A binder for ArdA, an antirestriction protein from Bacteroidales, faced a site that mixed two kinds of chemistry. Aromatic and aliphatic side chains offered surface to bury, but among them lay acidic groups and loop backbone that would need hydrogen-bond partners once water was displaced.

The target sequence was: MQEMVLTSPKSAHKSMKEQFESVSSYIVDYLWDQPAIYCGTYKKYNEGSLFGAWLDLRTFDSYEEFIDVCKQLHADEEDPELMFQDYQCFPAEWYSESCMDEEVFDKIIAFIQMDDDKQKAFKAYVSATGDDSISDFEDSYEGEYDSEEDFATHIVNECYDLERMMGNLSYYFDYKAFARDLFISDYIFEDGYVFRR

The starting binder was a nanobody, numbered here sequentially along its chain rather than by an antibody scheme: QVQLQESGGGLVQAGGSLRLSCAASGNIGFILSMGWYRQAPGKERELVAGISFSGRTKYADSVKGRFTISRDNAKNTVYLQMNSLKPEDTAVYYCAVYIQDLENPADVKEYWGQGTQVTVSS

A model of the two together, with the target as the first chain:
Amino acid sequence: MQEMVLTSPKSAHKSMKEQFESVSSYIVDYLWDQPAIYCGTYKKYNEGSLFGAWLDLRTFDSYEEFIDVCKQLHADEEDPELMFQDYQCFPAEWYSESCMDEEVFDKIIAFIQMDDDKQKAFKAYVSATGDDSISDFEDSYEGEYDSEEDFATHIVNECYDLERMMGNLSYYFDYKAFARDLFISDYIFEDGYVFRR
Amino acid sequence: QVQLQESGGGLVQAGGSLRLSCAASGNIGFILSMGWYRQAPGKERELVAGISFSGRTKYADSVKGRFTISRDNAKNTVYLQMNSLKPEDTAVYYCAVYIQDLENPADVKEYWGQGTQVTVSS
Repeated sequence: MQEMVLTSPKSAHKSMKEQFESVSSYIVDYLWDQPAIYCGTYKKYNEGSLFGAWLDLRTFDSYEEFIDVCKQLHADEEDPELMFQDYQCFPAEWYSESCMDEEVFDKIIAFIQMDDDKQKAFKAYVSATGDDSISDFEDSYEGEYDSEEDFATHIVNECYDLERMMGNLSYYFDYKAFARDLFISDYIFEDGYVFRR
Repeated sequence: QVQLQESGGGLVQAGGSLRLSCAASGNIGFILSMGWYRQAPGKERELVAGISFSGRTKYADSVKGRFTISRDNAKNTVYLQMNSLKPEDTAVYYCAVYIQDLENPADVKEYWGQGTQVTVSS
């Protein structure tokens, strides 16, 4: 009979604990740095609660799965207004407190699946062009080179046969001048990375 | 407040085994993960093994295949079974517990044990 007397804070905590546990396979482990975002709601924030979770962005296969997990975490709310209160290990330009649309989510997932070298190349691309399109980056990325002349040498070796075309005159080919022309019109060199204009 | 009770350290011959345990007590929120770090003389503290609430494990490369971490969520206790011990495993081992307070979860609270010495002799 004593259990009939009160709806208590323990009952509320147990429900939130169950919601938190229901998404536990998506929660960061805090043992290593991970691409992550903190998912709360505006309703809870306005009521003085910071209930939510750091979600490991590497655990999601789709935007629909991500949104479903956020709603499951906040299943006590019928239509939660999600509030992304913090983030880590992805570009700040893609973070928004108030929204995560599918286009932005897909950019984040594509970025975090890149290895370290490709992530550096993408950051160089954005720095050089102001464009953060993953598809534009991938379409234009030519690789990492020590210099513009090294890239020019690569182009010559892959696309031309100088000795066949010029014979002994190939000794006089001006790779530095060729590189300069390439990077004026056709290519961008940034931090050792080459992109097609 | 959260208190950690560590046990299981000591002196052991190379090739031997030890089992560390760490029990968390007090006003405990939700334990996200538990694990062990170690610090040898003259070296930085490093993660040895960790285990999440759901049972995901992570191991330092130097201990994979020799050490096994496990956790008893009902007892808020983490265990490290250390087999095939080497002199290189000699260090102070620290239990770490990462706790999310469900009412104030924006900052995960980190608790450390006082450390237990493990010494592996040749």

All structures and effects described here came from computational prediction, and none was confirmed by experiment. Each design was built on the baseline, the best sequence up to that point, and compared with it.

The first design made the substitution R56Y in CDR2, where the binder's Arg56 formed a salt bridge with the target's Asp56. The modelled interaction got weaker, and the baseline was kept. The tyrosine could not be placed with confidence, so any explanation was tentative: the charge pairing may have been missed, or a rigid ring may have fitted poorly where a flexible chain had been.

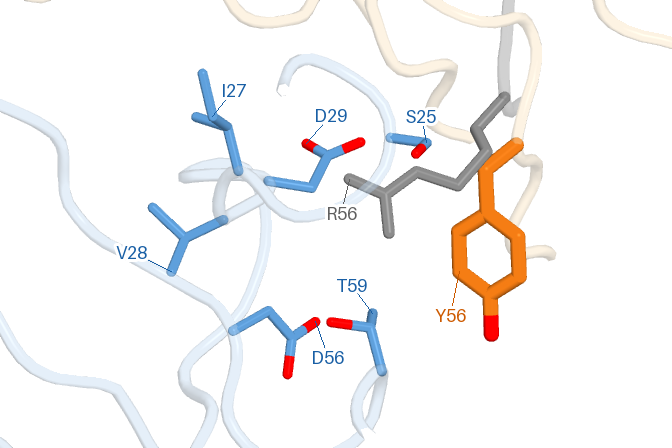
R56Y is shown near the target's Ser25, Ile27, Asp29 and Asp56, with the old side chain gray, the new one orange and target residues blue. Throughout, dashed lines are the polar contacts of just the one model drawn; a bond that most other predictions lack is treated as absent in the text.

The second design combined L32I in CDR1 with P105G in CDR3. Leu32 had rested on the target's Tyr30, and Pro105 on its Tyr38, Leu50 and Phe51. The pair brought a large predicted gain and became the baseline. Ile32 reached the target's Phe20, Ile27 and Asp29 as well as Tyr30, while Gly105 only grazed Tyr38 and Leu50. The binder's Ser33 and Ser54 also picked up packing against Asp29 and Ser25, respectively. Isoleucine's branching may have suited the hydrophobic patch, and glycine may have let CDR3 relax, but their contributions could not be separated.

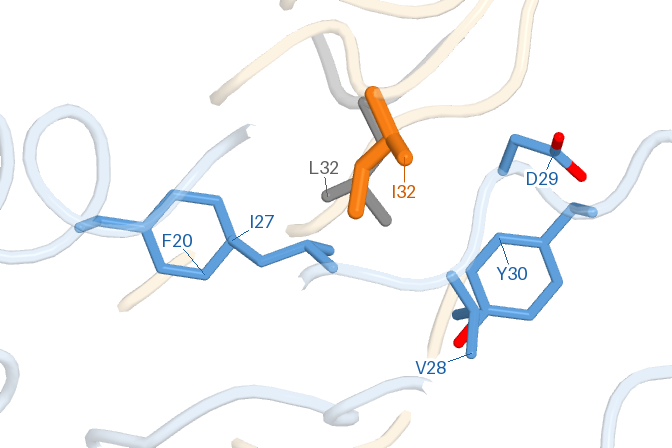
L32I is shown with the target's Phe20, Ile27, Asp29 and Tyr30.

Next came V108I, at a CDR3 valine that leaned on the target's Tyr30. This design was predicted to bind better and was carried forward. Ile108 kept Tyr30 and added the target's Trp54. One extra carbon apparently let the side chain span both aromatic rings, burying more nonpolar surface without introducing a polar group.

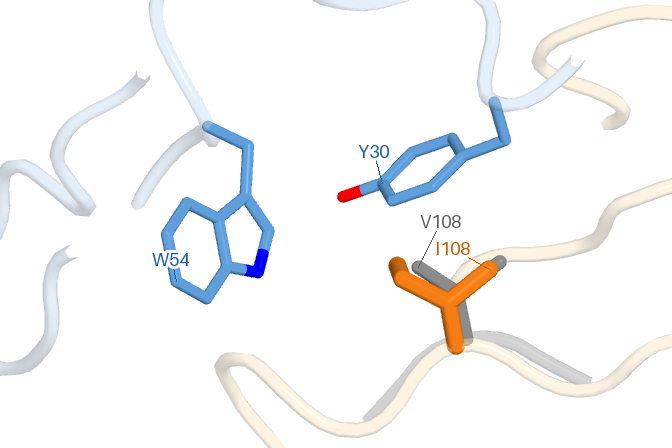
V108I is shown with the target's Tyr30 and Trp54.

The fourth design paired G50F and S54R in CDR2. Gly50 had only brushed the target's Leu31, and Ser54 had sat against its Ser24 and Ser25. The result was a predicted loss, and neither substitution was kept. Arg54 hydrogen-bonded to the backbone of Ser25 and Ile27, packed on Asp29 and formed a salt bridge with Asp56, whereas Phe50 scarcely reached Tyr30 and Trp32. The pose shifted, however. In CDR1, Phe30 left the target's Lys17, and Ile32 traded Phe20 and Ile27 for Asp29. One or both larger side chains probably displaced the binder, costing more in packing than the new polar contacts returned.

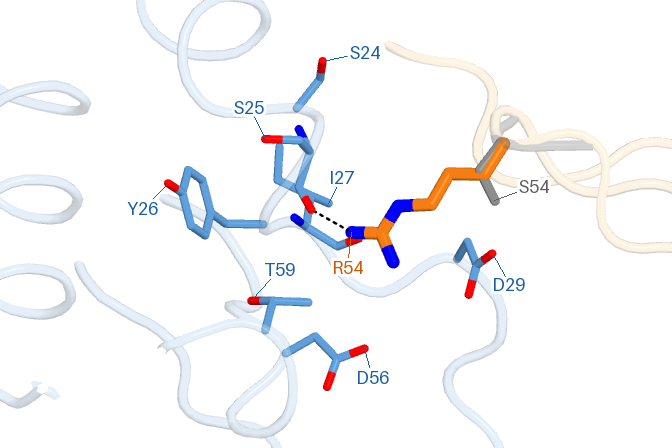
S54R is shown with the target's Ser25, Ile27, Asp29 and Asp56, with the old binder superimposed on the new pose.

G50S then put a smaller residue in place of the same glycine, beside the target's Leu31. It was predicted to be harmless but no help, so the baseline stood. Ser50 packed against the target's Tyr30, while the binder's Ile32 lost Ile27 and its Glu103 lost Met16. There seemed to be room for a small side chain, with the gained and lost contacts roughly cancelling.

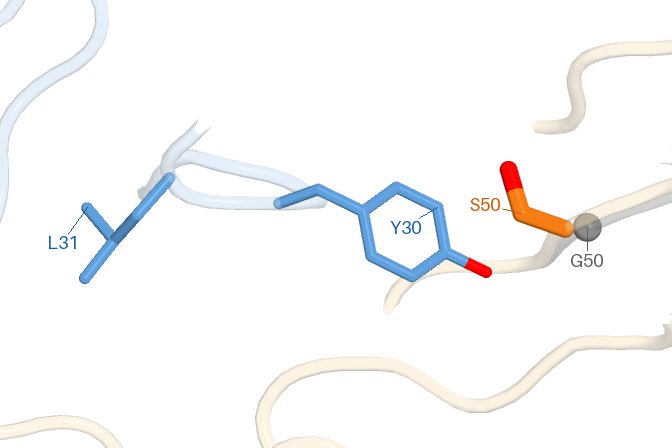
G50S is shown with the target's Tyr30 and Leu31.

In CDR3, A106I replaced an alanine that packed on the target's Tyr38 and Trp54 and hydrogen-bonded to Trp54 through its own backbone. The modelled interaction was about as strong as before, and alanine stayed. Ile106 kept the backbone bond and packed on Tyr38, Leu50 and Gln85, and the binder's Asn104 also settled against Leu50. Meanwhile the binder's Gln100 lost its hydrogen bond to Tyr38, and Glu103 again left Met16. The added bulk appeared to redistribute the loop's contacts without improving its fit.

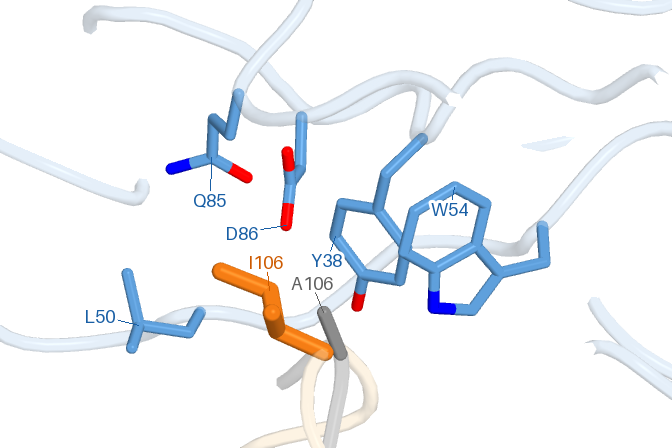
A106I is shown with the target's Tyr38, Leu50, Trp54 and Gln85.

The seventh design joined G50S to Y98I. Gly50 lay at the edge of the target's Leu31, and Tyr98 in CDR3 covered both Tyr30 and Leu31. The design was predicted to bind far worse and was dropped. Ser50 now met Leu31, but Ile98 held only Tyr30, and CDR1 lost its packing on Lys17, Phe20 and Ile27. Since G50S alone had been neutral on this baseline, Y98I was the likely cause. A broad ring seemed to support the surrounding interface in a way that a shorter aliphatic group could not.

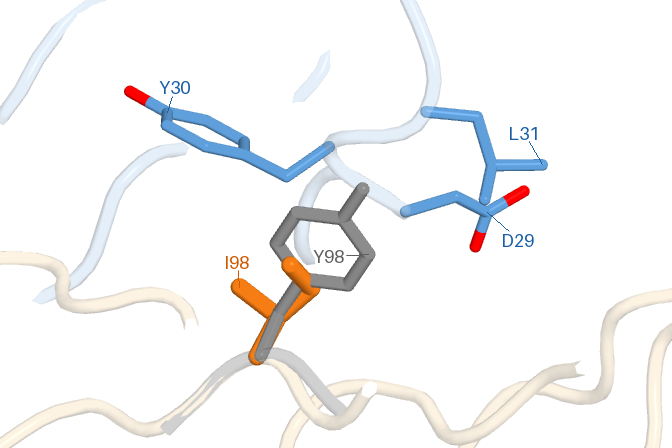
Y98I is shown with the target's Asp29, Tyr30 and Leu31.

Y98H, Q100Y and N104H were then made together in CDR3. Tyr98 had covered the target's Tyr30 and Leu31, and Asn104 had just reached Leu50. Gln100 had packed on Phe20 while hydrogen-bonding to Tyr38 and the backbone of Gly52. The modelled interaction got much weaker, leaving the baseline in place. His98 retained only Tyr30, and His104 remained marginal. Tyr100 kept Phe20 but exchanged both hydrogen bonds for one to the backbone of Trp54. The pose moved, and CDR1 again lost Lys17, Phe20 and Ile27. The resemblance to the Y98I design suggested that removing Tyr98 contributed, although a bulky ring at position 100 could also have been responsible.

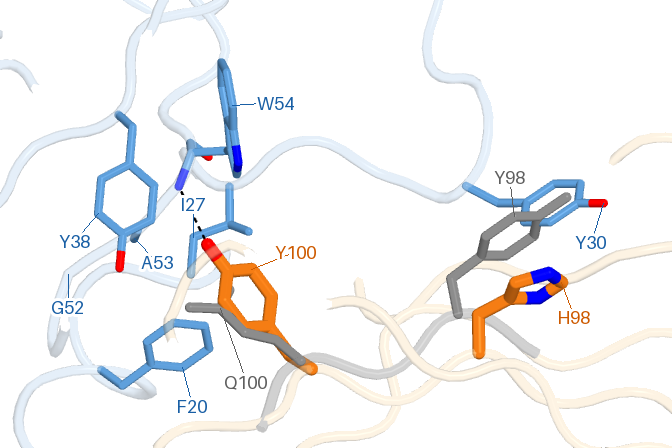
Q100Y and Y98H are shown with the target's Phe20, Tyr30, Tyr38, Gly52 and Trp54.

The ninth design carried G105K, at a glycine whose backbone hydrogen-bonded to the target's Tyr38 in the baseline. The substitution was predicted to be harmful and was not retained. Lys105 lacked that bond and made only glancing contact with Leu50. The binder also lost the hydrogen bond from Gln100 to Tyr38, along with the packing of Ser54 on Ser24 and Glu103 on Met16. Glycine probably allowed a close backbone approach that was harder to achieve with a side chain attached.

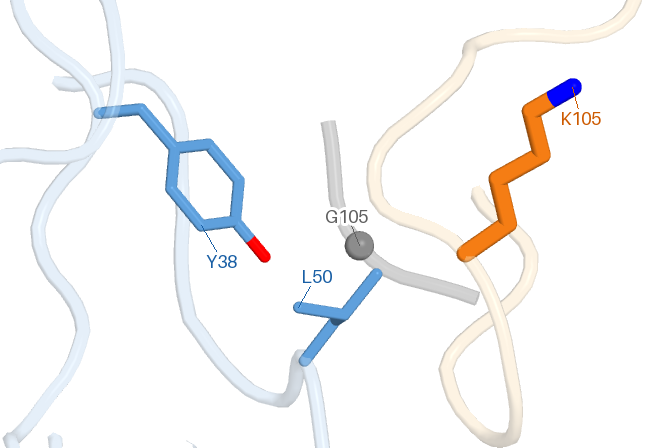
G105K is shown with the target's Tyr38 and Leu50.

The tenth design combined F53Y and S54A in CDR2 with E103G in CDR3. Phe53 had lain on the target's Glu21 and Ser24, Ser54 on Ser24 and Ser25, and Glu103 on Met16. Together they were predicted to be helpful, and all three entered the baseline. Tyr53 preserved the ring's packing and added a hydrogen bond to Glu21, Ala54 kept Ser25, and Gly103 formed a backbone-to-backbone hydrogen bond with the target's Leu50. Either new bond could have contributed, as could removing a negative charge near an acidic protein, but no substitution was tested alone.

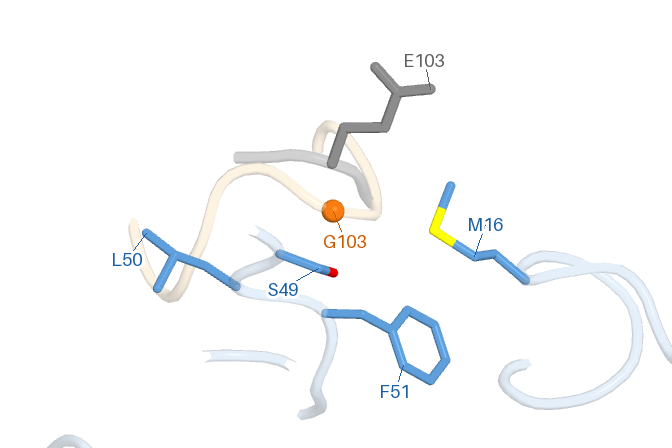
E103G is shown with the target's Met16, Ser49, Leu50 and Phe51.

A106R returned to the alanine that sat against the target's Tyr38 and Trp54, with its backbone bonded to the latter. This design was predicted to bind worse and was set aside. Arg106 made backbone hydrogen bonds to both residues and packed on Tyr38, Gln85 and Asp86, though it formed no salt bridge. Asn104 gained Leu50, and Gln100 lost its bond to Tyr38. Both changes had also accompanied the neutral A106I, so the contacts did not explain the loss well. Partly burying an unpaired charge was one possible cost.

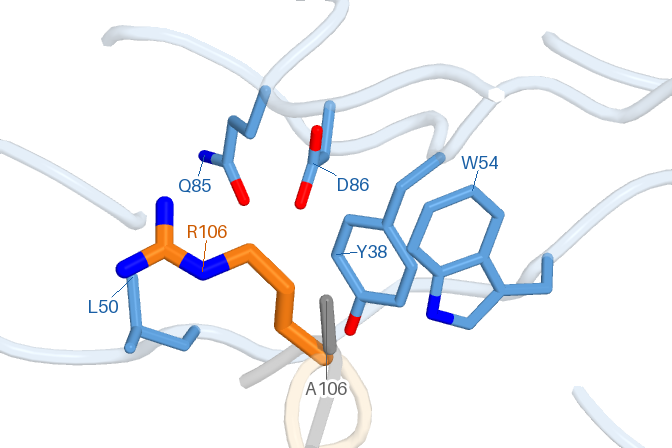
A106R is shown with the target's Tyr38, Trp54, Gln85 and Asp86.

The twelfth design combined S52A, at a CDR2 serine in faint contact with the target's Asp29, with A106R at the alanine beside Tyr38 and Trp54. The modelled interaction weakened, and the baseline was unchanged. Ala52 was as peripheral as the serine. Arg106 kept the backbone bond to Trp54, packed on Tyr38 and Gln85, and bonded to the backbone of Gln85. Asn104 again gained Leu50, while Gln100 lost its bond to Tyr38 and the binder's Phe30 left Lys17. Given its effect alone, the arginine was the likelier cause.

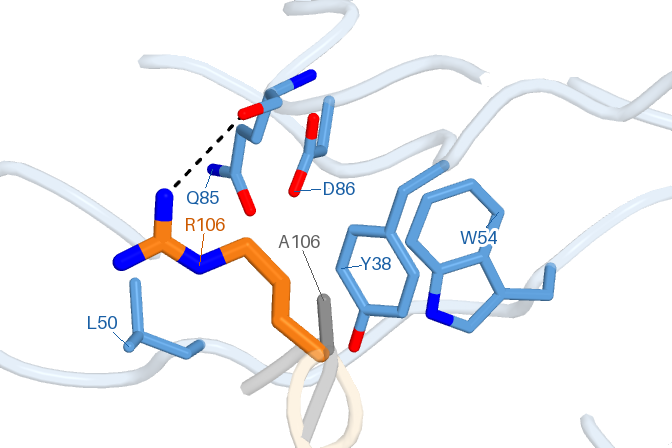
A106R, here made alongside S52A, is shown with the target's Tyr38, Trp54 and Gln85.

S52A was then made by itself, removing the hydroxyl from the serine near the target's Asp29. It was predicted to be neutral and was not adopted. Alanine made the same slight contact, suggesting that the hydroxyl did little and that Arg106 had accounted for the preceding loss.

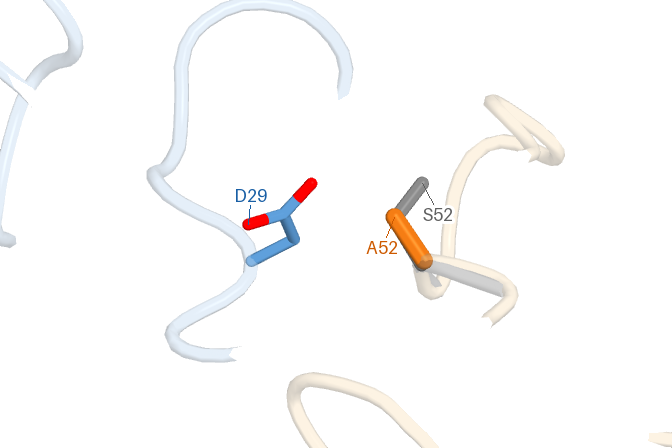
S52A is shown with the target's Asp29.

The fourteenth design made I32L, S52I and L102V, one in each CDR. Ile32 had packed on the target's Phe20, Ile27 and Tyr30, Ser52 had skimmed Asp29, and Leu102 had covered Met16, Lys17 and Phe20. A large predicted loss followed, and the set was discarded. Leu32 held only Phe20, Val102 touched Phe51 in place of the helix, and Ile52 pressed against Asp29 and Trp32. The binder's framework Leu47 lost Trp32, and its Arg56 lost hydrogen bonds to the backbone of Ser25 and Ile27. Poorer packing around Phe20 and crowding at position 52 were both plausible, and neither was isolated.

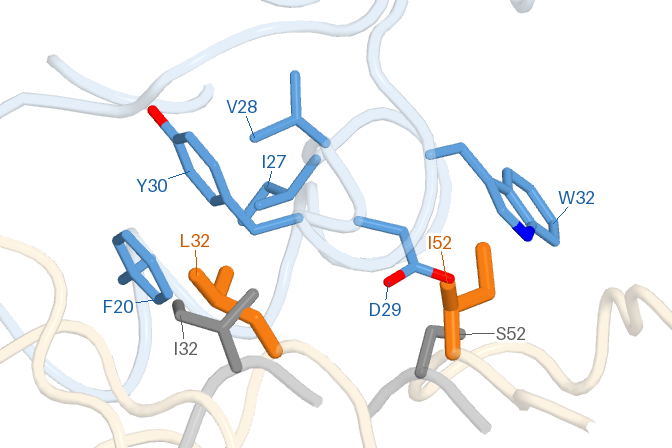
I32L and S52I are shown with the target's Phe20, Ile27, Asp29, Tyr30 and Trp32.

The fifteenth design paired I51V with R56K in CDR2. Ile51 had hardly touched the target's Leu31, while Arg56 in this baseline hydrogen-bonded to the backbone of Ser25 and Ile27. Predicted binding was essentially unchanged, and the baseline remained. Neither Val51 nor Lys56 made a stable contact, so the arginine's hydrogen bonds appeared dispensable here. Set beside R56Y, this suggested that positive charge or flexibility mattered more than specific bonds, although the two were tested on different baselines.

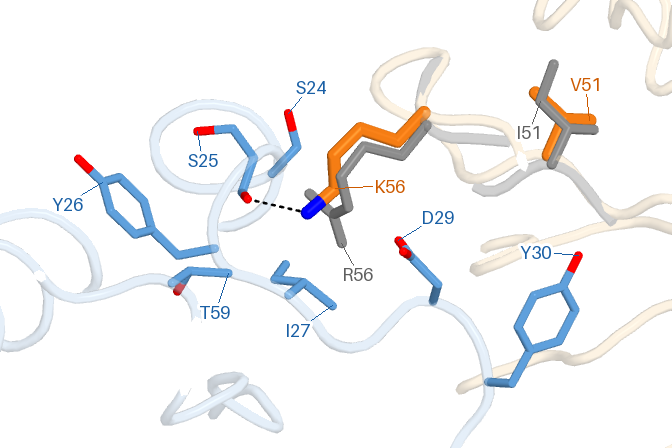
R56K and I51V are shown with the target's Ser25, Ile27, Asp29 and Tyr30.

The best design overall was the tenth, carrying L32I, F53Y, S54A, E103G, P105G and V108I. It was predicted to bind far better than the starting nanobody, with a confidently modelled interface.

Its sequence was: QVQLQESGGGLVQAGGSLRLSCAASGNIGFIISMGWYRQAPGKERELVAGISYAGRTKYADSVKGRFTISRDNAKNTVYLQMNSLKPEDTAVYYCAVYIQDLGNGADIKEYWGQGTQVTVSS

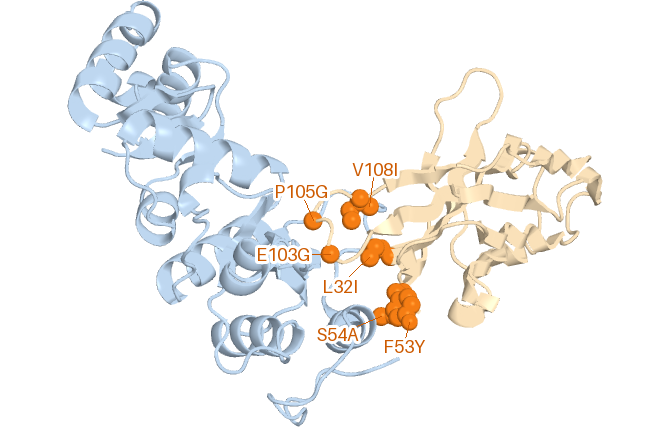
The whole final complex is shown with the target pale blue, the binder pale orange and the side chains that differ from the start as orange spheres.

The predictions favored a binder that closely covered the target's hydrophobic residues around Phe20 and Tyr30. On the binder, that meant isoleucine at 32, tyrosine at 98 and isoleucine at 108, with Phe30 and Leu102 against the helix bearing Phe20. In CDR3 they favored glycine at 103 and 105 and a small residue at 106, where the backbone bonded to the target's Leu50, Tyr38 and Trp54, with Gln100 adding polar contacts. In CDR2, the best model had Tyr53 bonded to the target's Glu21, small residues at 50, 52 and 54, and a flexible basic residue at 56. Several of these preferences rested on grouped substitutions and remained provisional.

The predictions argued against replacing Tyr98, against tyrosine at 56, lysine at 105 or arginine at 106, and, less directly, against bulk at 50, 52 or 54. Every design that pulled the binder's Ile32 off the target's Phe20 was predicted to bind worse, even when it gained hydrogen bonds or a salt bridge elsewhere.